Side-chain chemistry at an antibody interface with ribosomal protein uS17

The target was small ribosomal subunit protein uS17 from Candidatus Levybacteria, or possibly one domain of it: MDRREFWKMKKIFEGTVTSVKMQKTVVIEIVRKSPHPLYGKLLRRSKKVKADTGDLQLNVGDKVKILETRPISKEKHFRVIEVIK

The starting design was an antibody Fv: VH: EVQLQESGPSLVKPSQTLSLTCSVTGDSVTSGYWSWIRKFPGNKLEYMGYIHNERNIAYHPSLKSRISITRDTSKNQYYLQLNSVTTEDTATYYCASDSKGVWGAGTTVTVSS VL: DIVLTQSPATLSVTPGDSVSLSCRASQSVDELLHWYQQKSHESPRLLIKYADNLESGIPSRFSGSGSGTDFTLSINSVETEDFGMYFCQQNWRNPYTFGGGTKLEIK

Computed backbone of the complex, before any changes:
Amino acid sequence: MDRREFWKMKKIFEGTVTSVKMQKTVVIEIVRKSPHPLYGKLLRRSKKVKADTGDLQLNVGDKVKILETRPISKEKHFRVIEVIK
Amino acid sequence: EVQLQESGPSLVKPSQTLSLTCSVTGDSVTSGYWSWIRKFPGNKLEYMGYIHNERNIAYHPSLKSRISITRDTSKNQYYLQLNSVTTEDTATYYCASDSKGVWGAGTTVTVSS
Amino acid sequence: DIVLTQSPATLSVTPGDSVSLSCRASQSVDELLHWYQQKSHESPRLLIKYADNLESGIPSRFSGSGSGTDFTLSINSVETEDFGMYFCQQNWRNPYTFGGGTKLEIK
């Protein structure tokens, strides 16, 4: 990773919409897989984040790109930037 | 490599409907965001709207009553329809892939009696 | 509507100079601010996405910075091919809007 990119790194993630119950806010599941240090099998880890929807219409199950932003609220640090087809 | 090309009339009379076609190669209109943007005389740019799919379309609020953006996935094309045009709609019209940041060459449309 | 105000309107420089172009938003657009270049008789070309992400194929002399309301496009050591118009664009809120542009011209 370039030093400039690391210092100003823009955190764009891919995830899946798991909840659309809130106005202008969706819950996105981000999944990461990494090798288990002892057994070599992939370990699945996930994190759920709240993201601002902007003007996008979203459904549960949609795959999306989200951008880490300044906090929009105490728990909301992301904005959905596109729906991945 | 994605490429976009606008086509349609260069002259439209006031009160008529402006219809433009964007032909896309190198990518599928079924994925991503596909927009129409116009540049007025004097170099002012206006983002008119986009289509992602039939349930995910956005329009500039000032155009919402007279604009339609649609697509035909079998032809890999998407379209602009602007109703009830006036001389103020005279502009160069561009289609663009917002996802790729690639624009067409633009087509100049004059609205005149 | 979010108004993007670009300054200066015209910037006259000699090749080899380093320059900074300003874009100011009337309200926060966070980091959803993008920079385009348009040369005479060409379509716009994306340079920078999300304030500071250099687009693939764009020379490293271009860089972007800023967040919220104040944004800067920097060109380190301007080359003759860099002369033309530069626009900022936001997609934080509909209607998405463009700045009025900065013309970069040879002195």

The site combined strands and loops. At the start, VH lay against target L56, E82 and V83, while VL covered target I12, L67, T69, R79 and I81 and reached D55. Numbering runs sequentially along each chain, and antibody residues carry a VH or VL label. All structures and binding changes here were computed rather than measured, with a model scoring each predicted interface. Each candidate was compared with its parent, the best design up to that point.

We began with VH Y33F, which was far superior by the score and became the parent. This CDR-H1 tyrosine had packed against target L56 and E82 and hydrogen-bonded to the V83 backbone. Phenylalanine kept the packing without the bond. The pose shifted, and VH H52 took over bonding to that backbone, while VH R55 gained a hydrogen bond to the target Q57 backbone and a salt bridge with D62. VL Y50 lost touch with target I12. Removing the hydroxyl may have let CDR-H2 settle closer.

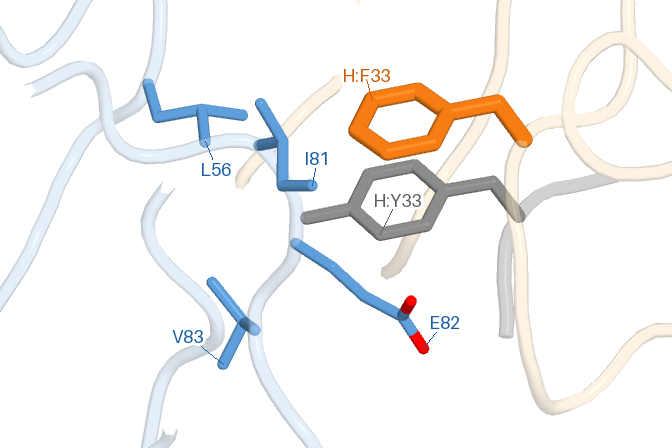
VH Y33F beside target L56, I81, E82 and V83, with the old side chain gray, the new one orange and the target's residues blue. Dashes in these pictures mark polar contacts in a single prediction; a bond that most other predictions lack is treated as absent in the text.

Next came VL L32V, far inferior by the score. The CDR-L1 leucine had rested against target R79, and with valine the model could not place the antibody reliably. Arginine offers a nonpolar stem for packing, which the shorter valine may have failed to reach.

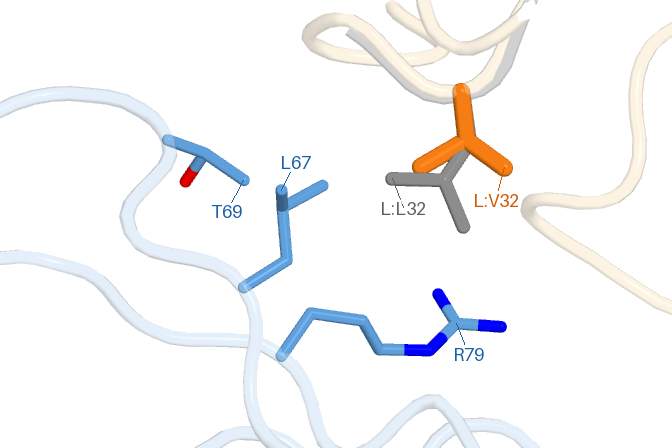
VL L32V laid onto the parent's pose, near target L67, T69 and R79.

The score put VH Y50L below the parent. This CDR-H2 tyrosine only grazed target D55 and L56, and leucine made no lasting contact. Yet the newly gained bonds from VH H52 and R55 disappeared, suggesting that the ring supported its loop.

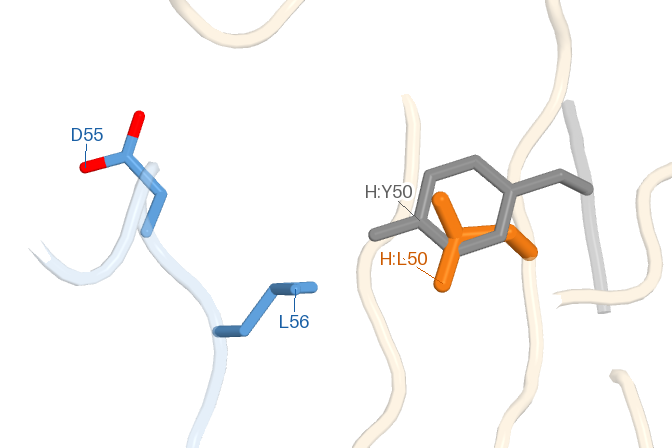
VH Y50L near target D55 and L56.

VH H52Y + VL N53E proved far inferior. The histidine had packed against target V83 and bonded to its backbone, and the CDR-L2 asparagine had touched target K10. Glutamate might seem a natural partner for lysine, but no dependable pose emerged, and this candidate alone could not apportion the loss.

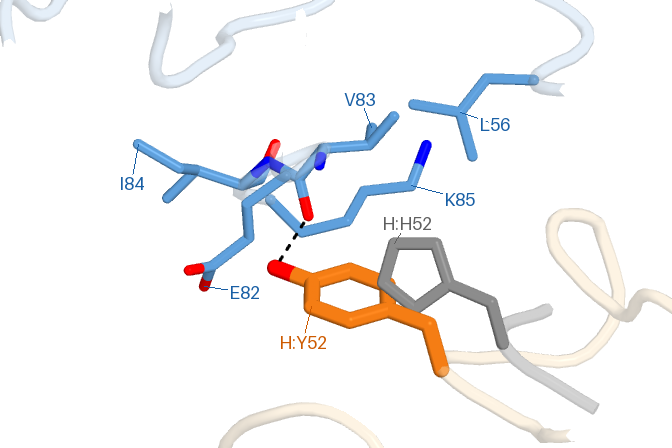
VH H52Y near target L56, E82, V83, I84 and K85.

With VL L32N, the candidate was far inferior by the score, and its placement was uncertain. Asparagine is about leucine's size but polar. Taken with valine, this suggested that packing on target R79 needed both reach and nonpolar character.

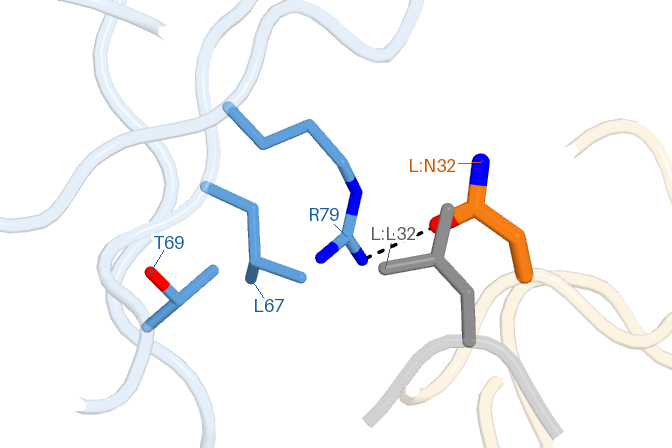
VL L32N near target L67, T69 and R79.

VL Y50V also scored far below the parent. This CDR-L2 ring had spread across target K10, L67 and I81. Valine gave no trustworthy pose, probably because so small a side chain could not cover that largely hydrophobic patch.

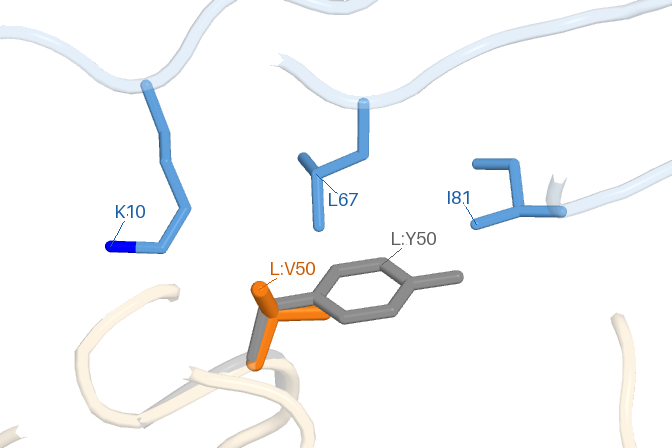
VL Y50V laid onto the parent's pose, near target K10, L67 and I81.

For VH R55Y, the result was far inferior. The CDR-H2 arginine had bonded to the target Q57 backbone and paired with D62, and without it the model found no convincing arrangement. Tyrosine can donate a hydrogen bond, but has no positive charge to offer an aspartate.

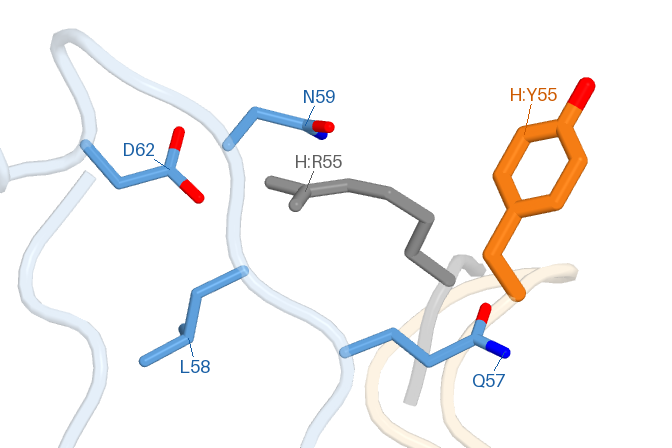
VH R55Y near target Q57, L58, N59 and D62.

VL E31V was about level by the score, so the parent stayed. The CDR-L1 glutamate had packed against target K10 and T69 and formed a salt bridge with K10, whereas valine merely brushed L67. The bridge apparently contributed little, as often happens when charges remain exposed to water.

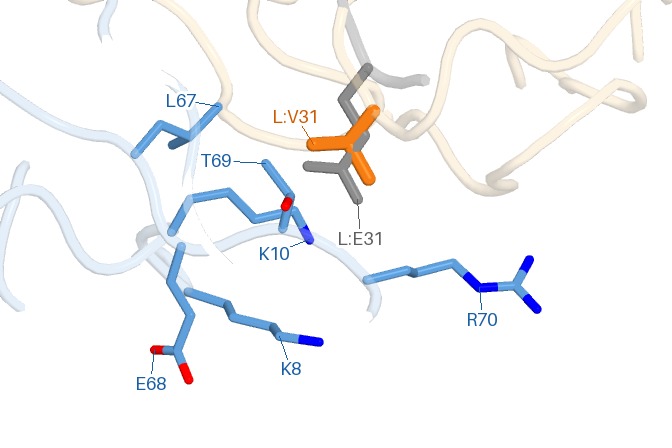
VL E31V near target K10, L67, T69 and R70.

VL D52G + VL R93L came out inferior. The CDR-L2 aspartate had paired with target K10, and the CDR-L3 arginine with the target's own D52, despite lying near the like charge of target R79. Neither replacement held a contact. The pose moved, restoring VL Y50 against target I12 but breaking the VH H52 bond, the VH R55 salt bridge and the VL N94 backbone bond to target D55. Either substitution could have contributed.

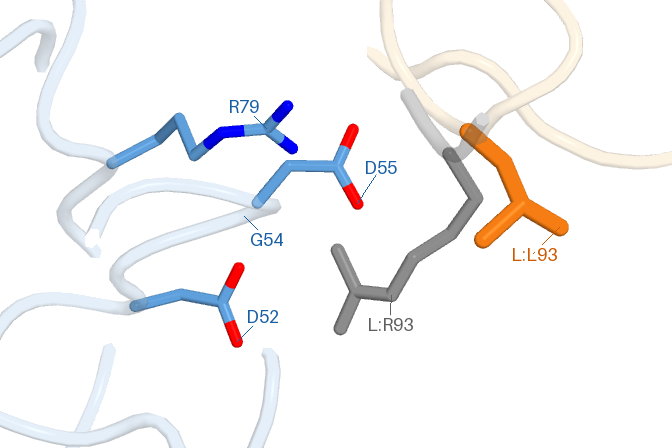
VL R93L near target D52, G54, D55 and R79.

VL R93I, made alone, was inferior by the score. Isoleucine had no stable target contact, and the bonds from VH R55 to target Q57, VL D52 to target K10 and VL N94 to target D55 were lost. Arginine's attraction to target D52 seemingly outweighed any repulsion from R79.

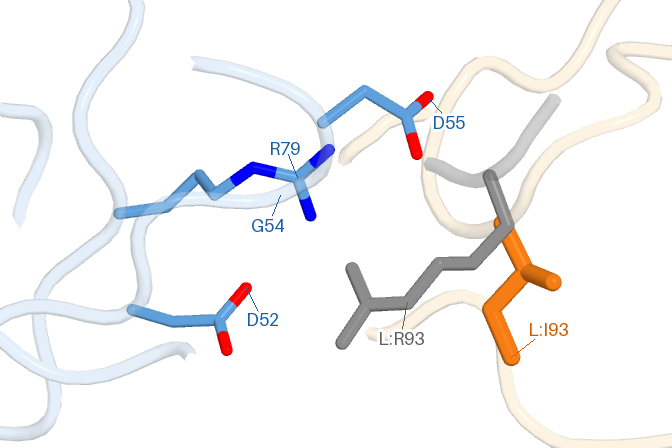
VL R93I near target D52, G54, D55 and R79.

The score judged VH N56R inferior. This CDR-H2 asparagine had packed on target L56 and Q57 and bonded to the Q57 backbone. Arginine kept that bond, paired with target D62 and touched V83. In the shifted pose, VH F33 also reached target V83, VH S99 bonded to E82 and VL E31 paired with K11. However, VH H52 and R55 lost their bonds. The new arginine appeared to compete with its neighbor for the same partners.

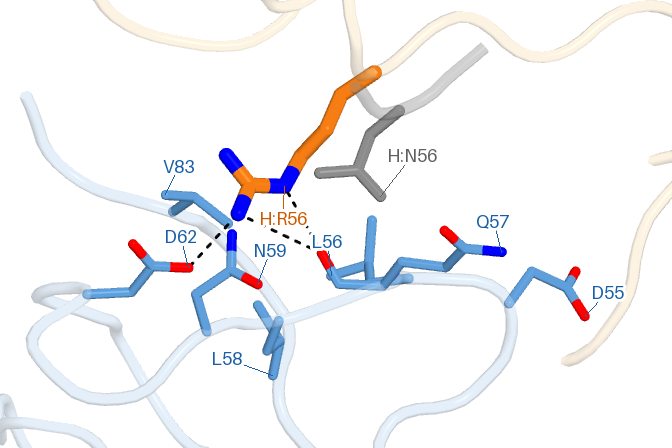
VH N56R near target L56, Q57, D62 and V83.

VH R55E was far inferior and could not be positioned with confidence. It put a negative charge where arginine had paired with target D62. Since neutral tyrosine had also fared badly, losing the arginine may have been enough, even without repulsion.

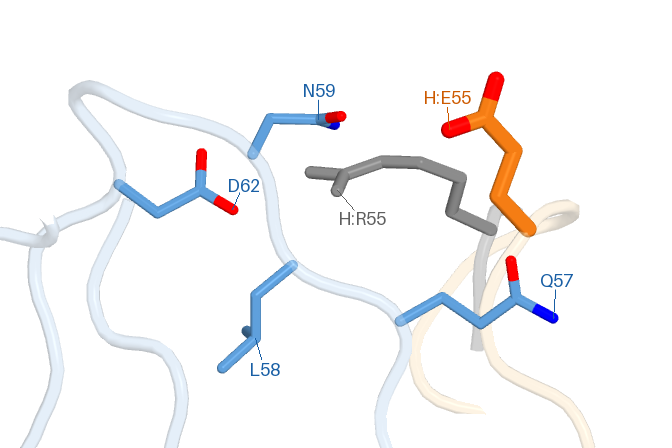
VH R55E near target Q57, L58, N59 and D62.

VL L32N + VL D52L fell far below the parent by the score. The substitutions replaced the residues that packed on target R79 and paired with K10, and the pose was unresolved. VL L32N had done as much alone, so little could be learned about VL D52L.

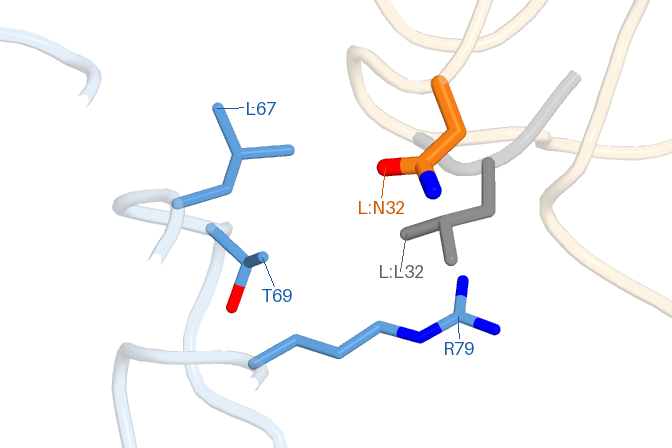
VL L32N near target L67, T69 and R79.

On its own, VH H52Y was far inferior, again without a credible pose. The earlier pair therefore had not needed VL N53E to fare badly. Tyrosine is longer than histidine and lacks its ring nitrogens, so it probably could not reproduce the bond to the target V83 backbone.

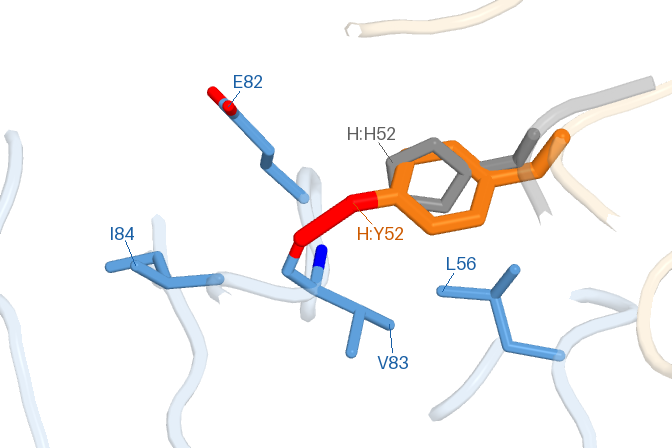
VH H52Y near target L56, E82, V83 and I84.

VH H52Y + VL N91L was likewise far inferior, with no reliable placement. VL N91, in CDR-L3, had made a backbone hydrogen bond to target R79. The VH substitution was enough to explain the result, leaving the leucine's effect unknown.

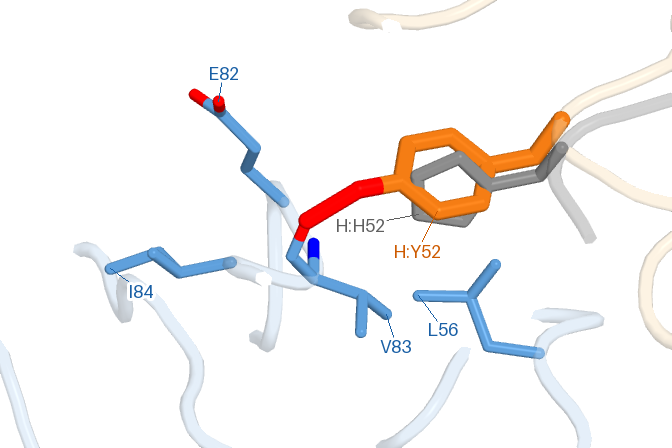
VH H52Y near target L56, E82, V83 and I84.

VH D98T + VL N91S was superior by the score and became the parent. VH position 98, in CDR-H3, had no persistent target contact before or after, and the serine only skimmed target R79 where asparagine had made a backbone bond. Elsewhere, VL L32 gained packing on target L67 and VL Y50 on I12. VL E31 switched its salt bridge from target K10 to K11, and VL D52 lost its bridge to K10. Improved hydrophobic packing was a plausible cause, but neither substitution could be credited separately.

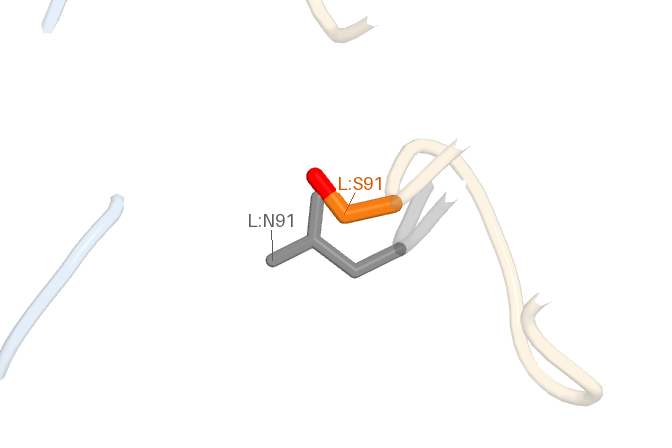
VL N91S, with no target residue close enough to be drawn.

VL D30S scored as superior to this new parent and was carried forward. The CDR-L1 aspartate had packed against and hydrogen-bonded to target T69, which serine scarcely touched. Framework residue VL S67 gained packing on target R70, while VL E31 lost its bridge to K11. A smaller, neutral residue may have eased the fit, though the contacts did not clearly explain the gain.

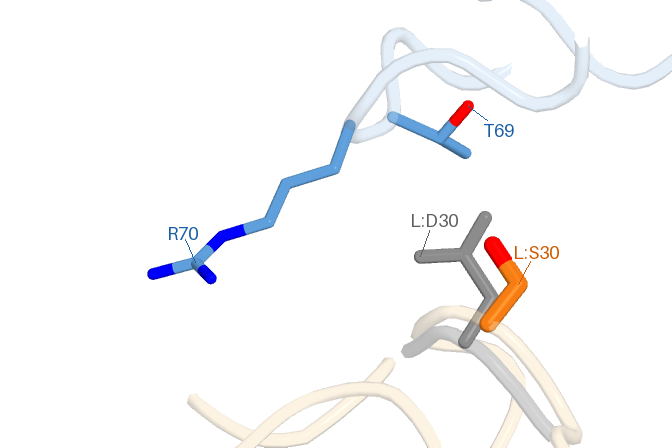
VL D30S near target T69 and R70.

VH H52F + VL E31T was far inferior by the score. Phenylalanine still packed on target V83 but could not bond to its backbone. Threonine only brushed target L67, giving up glutamate's packing on T69 and its bond to the R70 backbone. VH R55 gained a bond to target N59, and VL S67 left R70. The earlier results cast suspicion on the loss of histidine, but VL E31 now had different contacts, so both substitutions may have mattered.

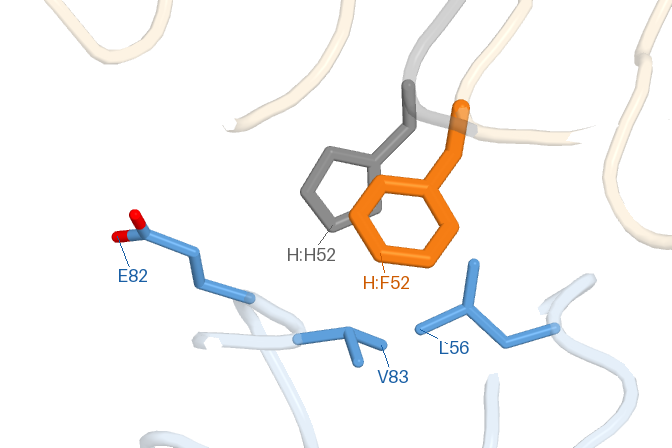
VH H52F near target L56, E82 and V83.

The best design overall carried VH Y33F + VH D98T + VL D30S + VL N91S. It was far superior to the start by the score, with a confidently predicted interface in which VL S91 did make a backbone bond to target R79.

Its sequences were: VH: EVQLQESGPSLVKPSQTLSLTCSVTGDSVTSGFWSWIRKFPGNKLEYMGYIHNERNIAYHPSLKSRISITRDTSKNQYYLQLNSVTTEDTATYYCASTSKGVWGAGTTVTVSS VL: DIVLTQSPATLSVTPGDSVSLSCRASQSVSELLHWYQQKSHESPRLLIKYADNLESGIPSRFSGSGSGTDFTLSINSVETEDFGMYFCQQSWRNPYTFGGGTKLEIK

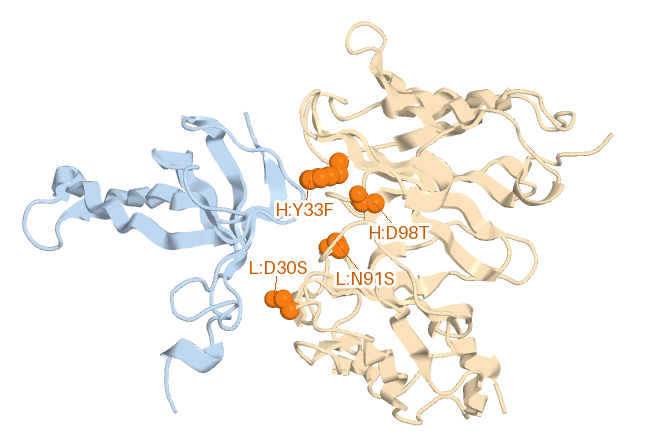
The whole final complex, with the target pale blue, the antibody pale orange and the side chains that differ from the start as orange spheres.

So what did this target want? On the VH side, the predictions favored phenylalanine over tyrosine at 33, against target L56 and E82, with histidine at 52 bonding to the V83 backbone. They favored arginine at 55 for target Q57 and D62, a compact asparagine at 56, and a supporting aromatic ring at 50.

On the VL side, they favored tyrosine at 50 over target I12, L67 and I81, and leucine at 32 against L67 and R79. Arginine at 93 suited target D52, while the neighboring CDR-L3 backbone bonded to R79 and D55. Serine was preferred to aspartate at VL 30, and VL S91 and VH T98 were supported only as a pair.

The predictions argued against shrinking the VL packing residues, making VL 32 polar, exchanging VH H52 for a larger ring, removing either interface arginine, or adding another beside VH R55. Salt bridges to target K10 appeared dispensable. Predicted binding depended more on hydrophobic coverage and a few well-placed polar groups than on adding contacts.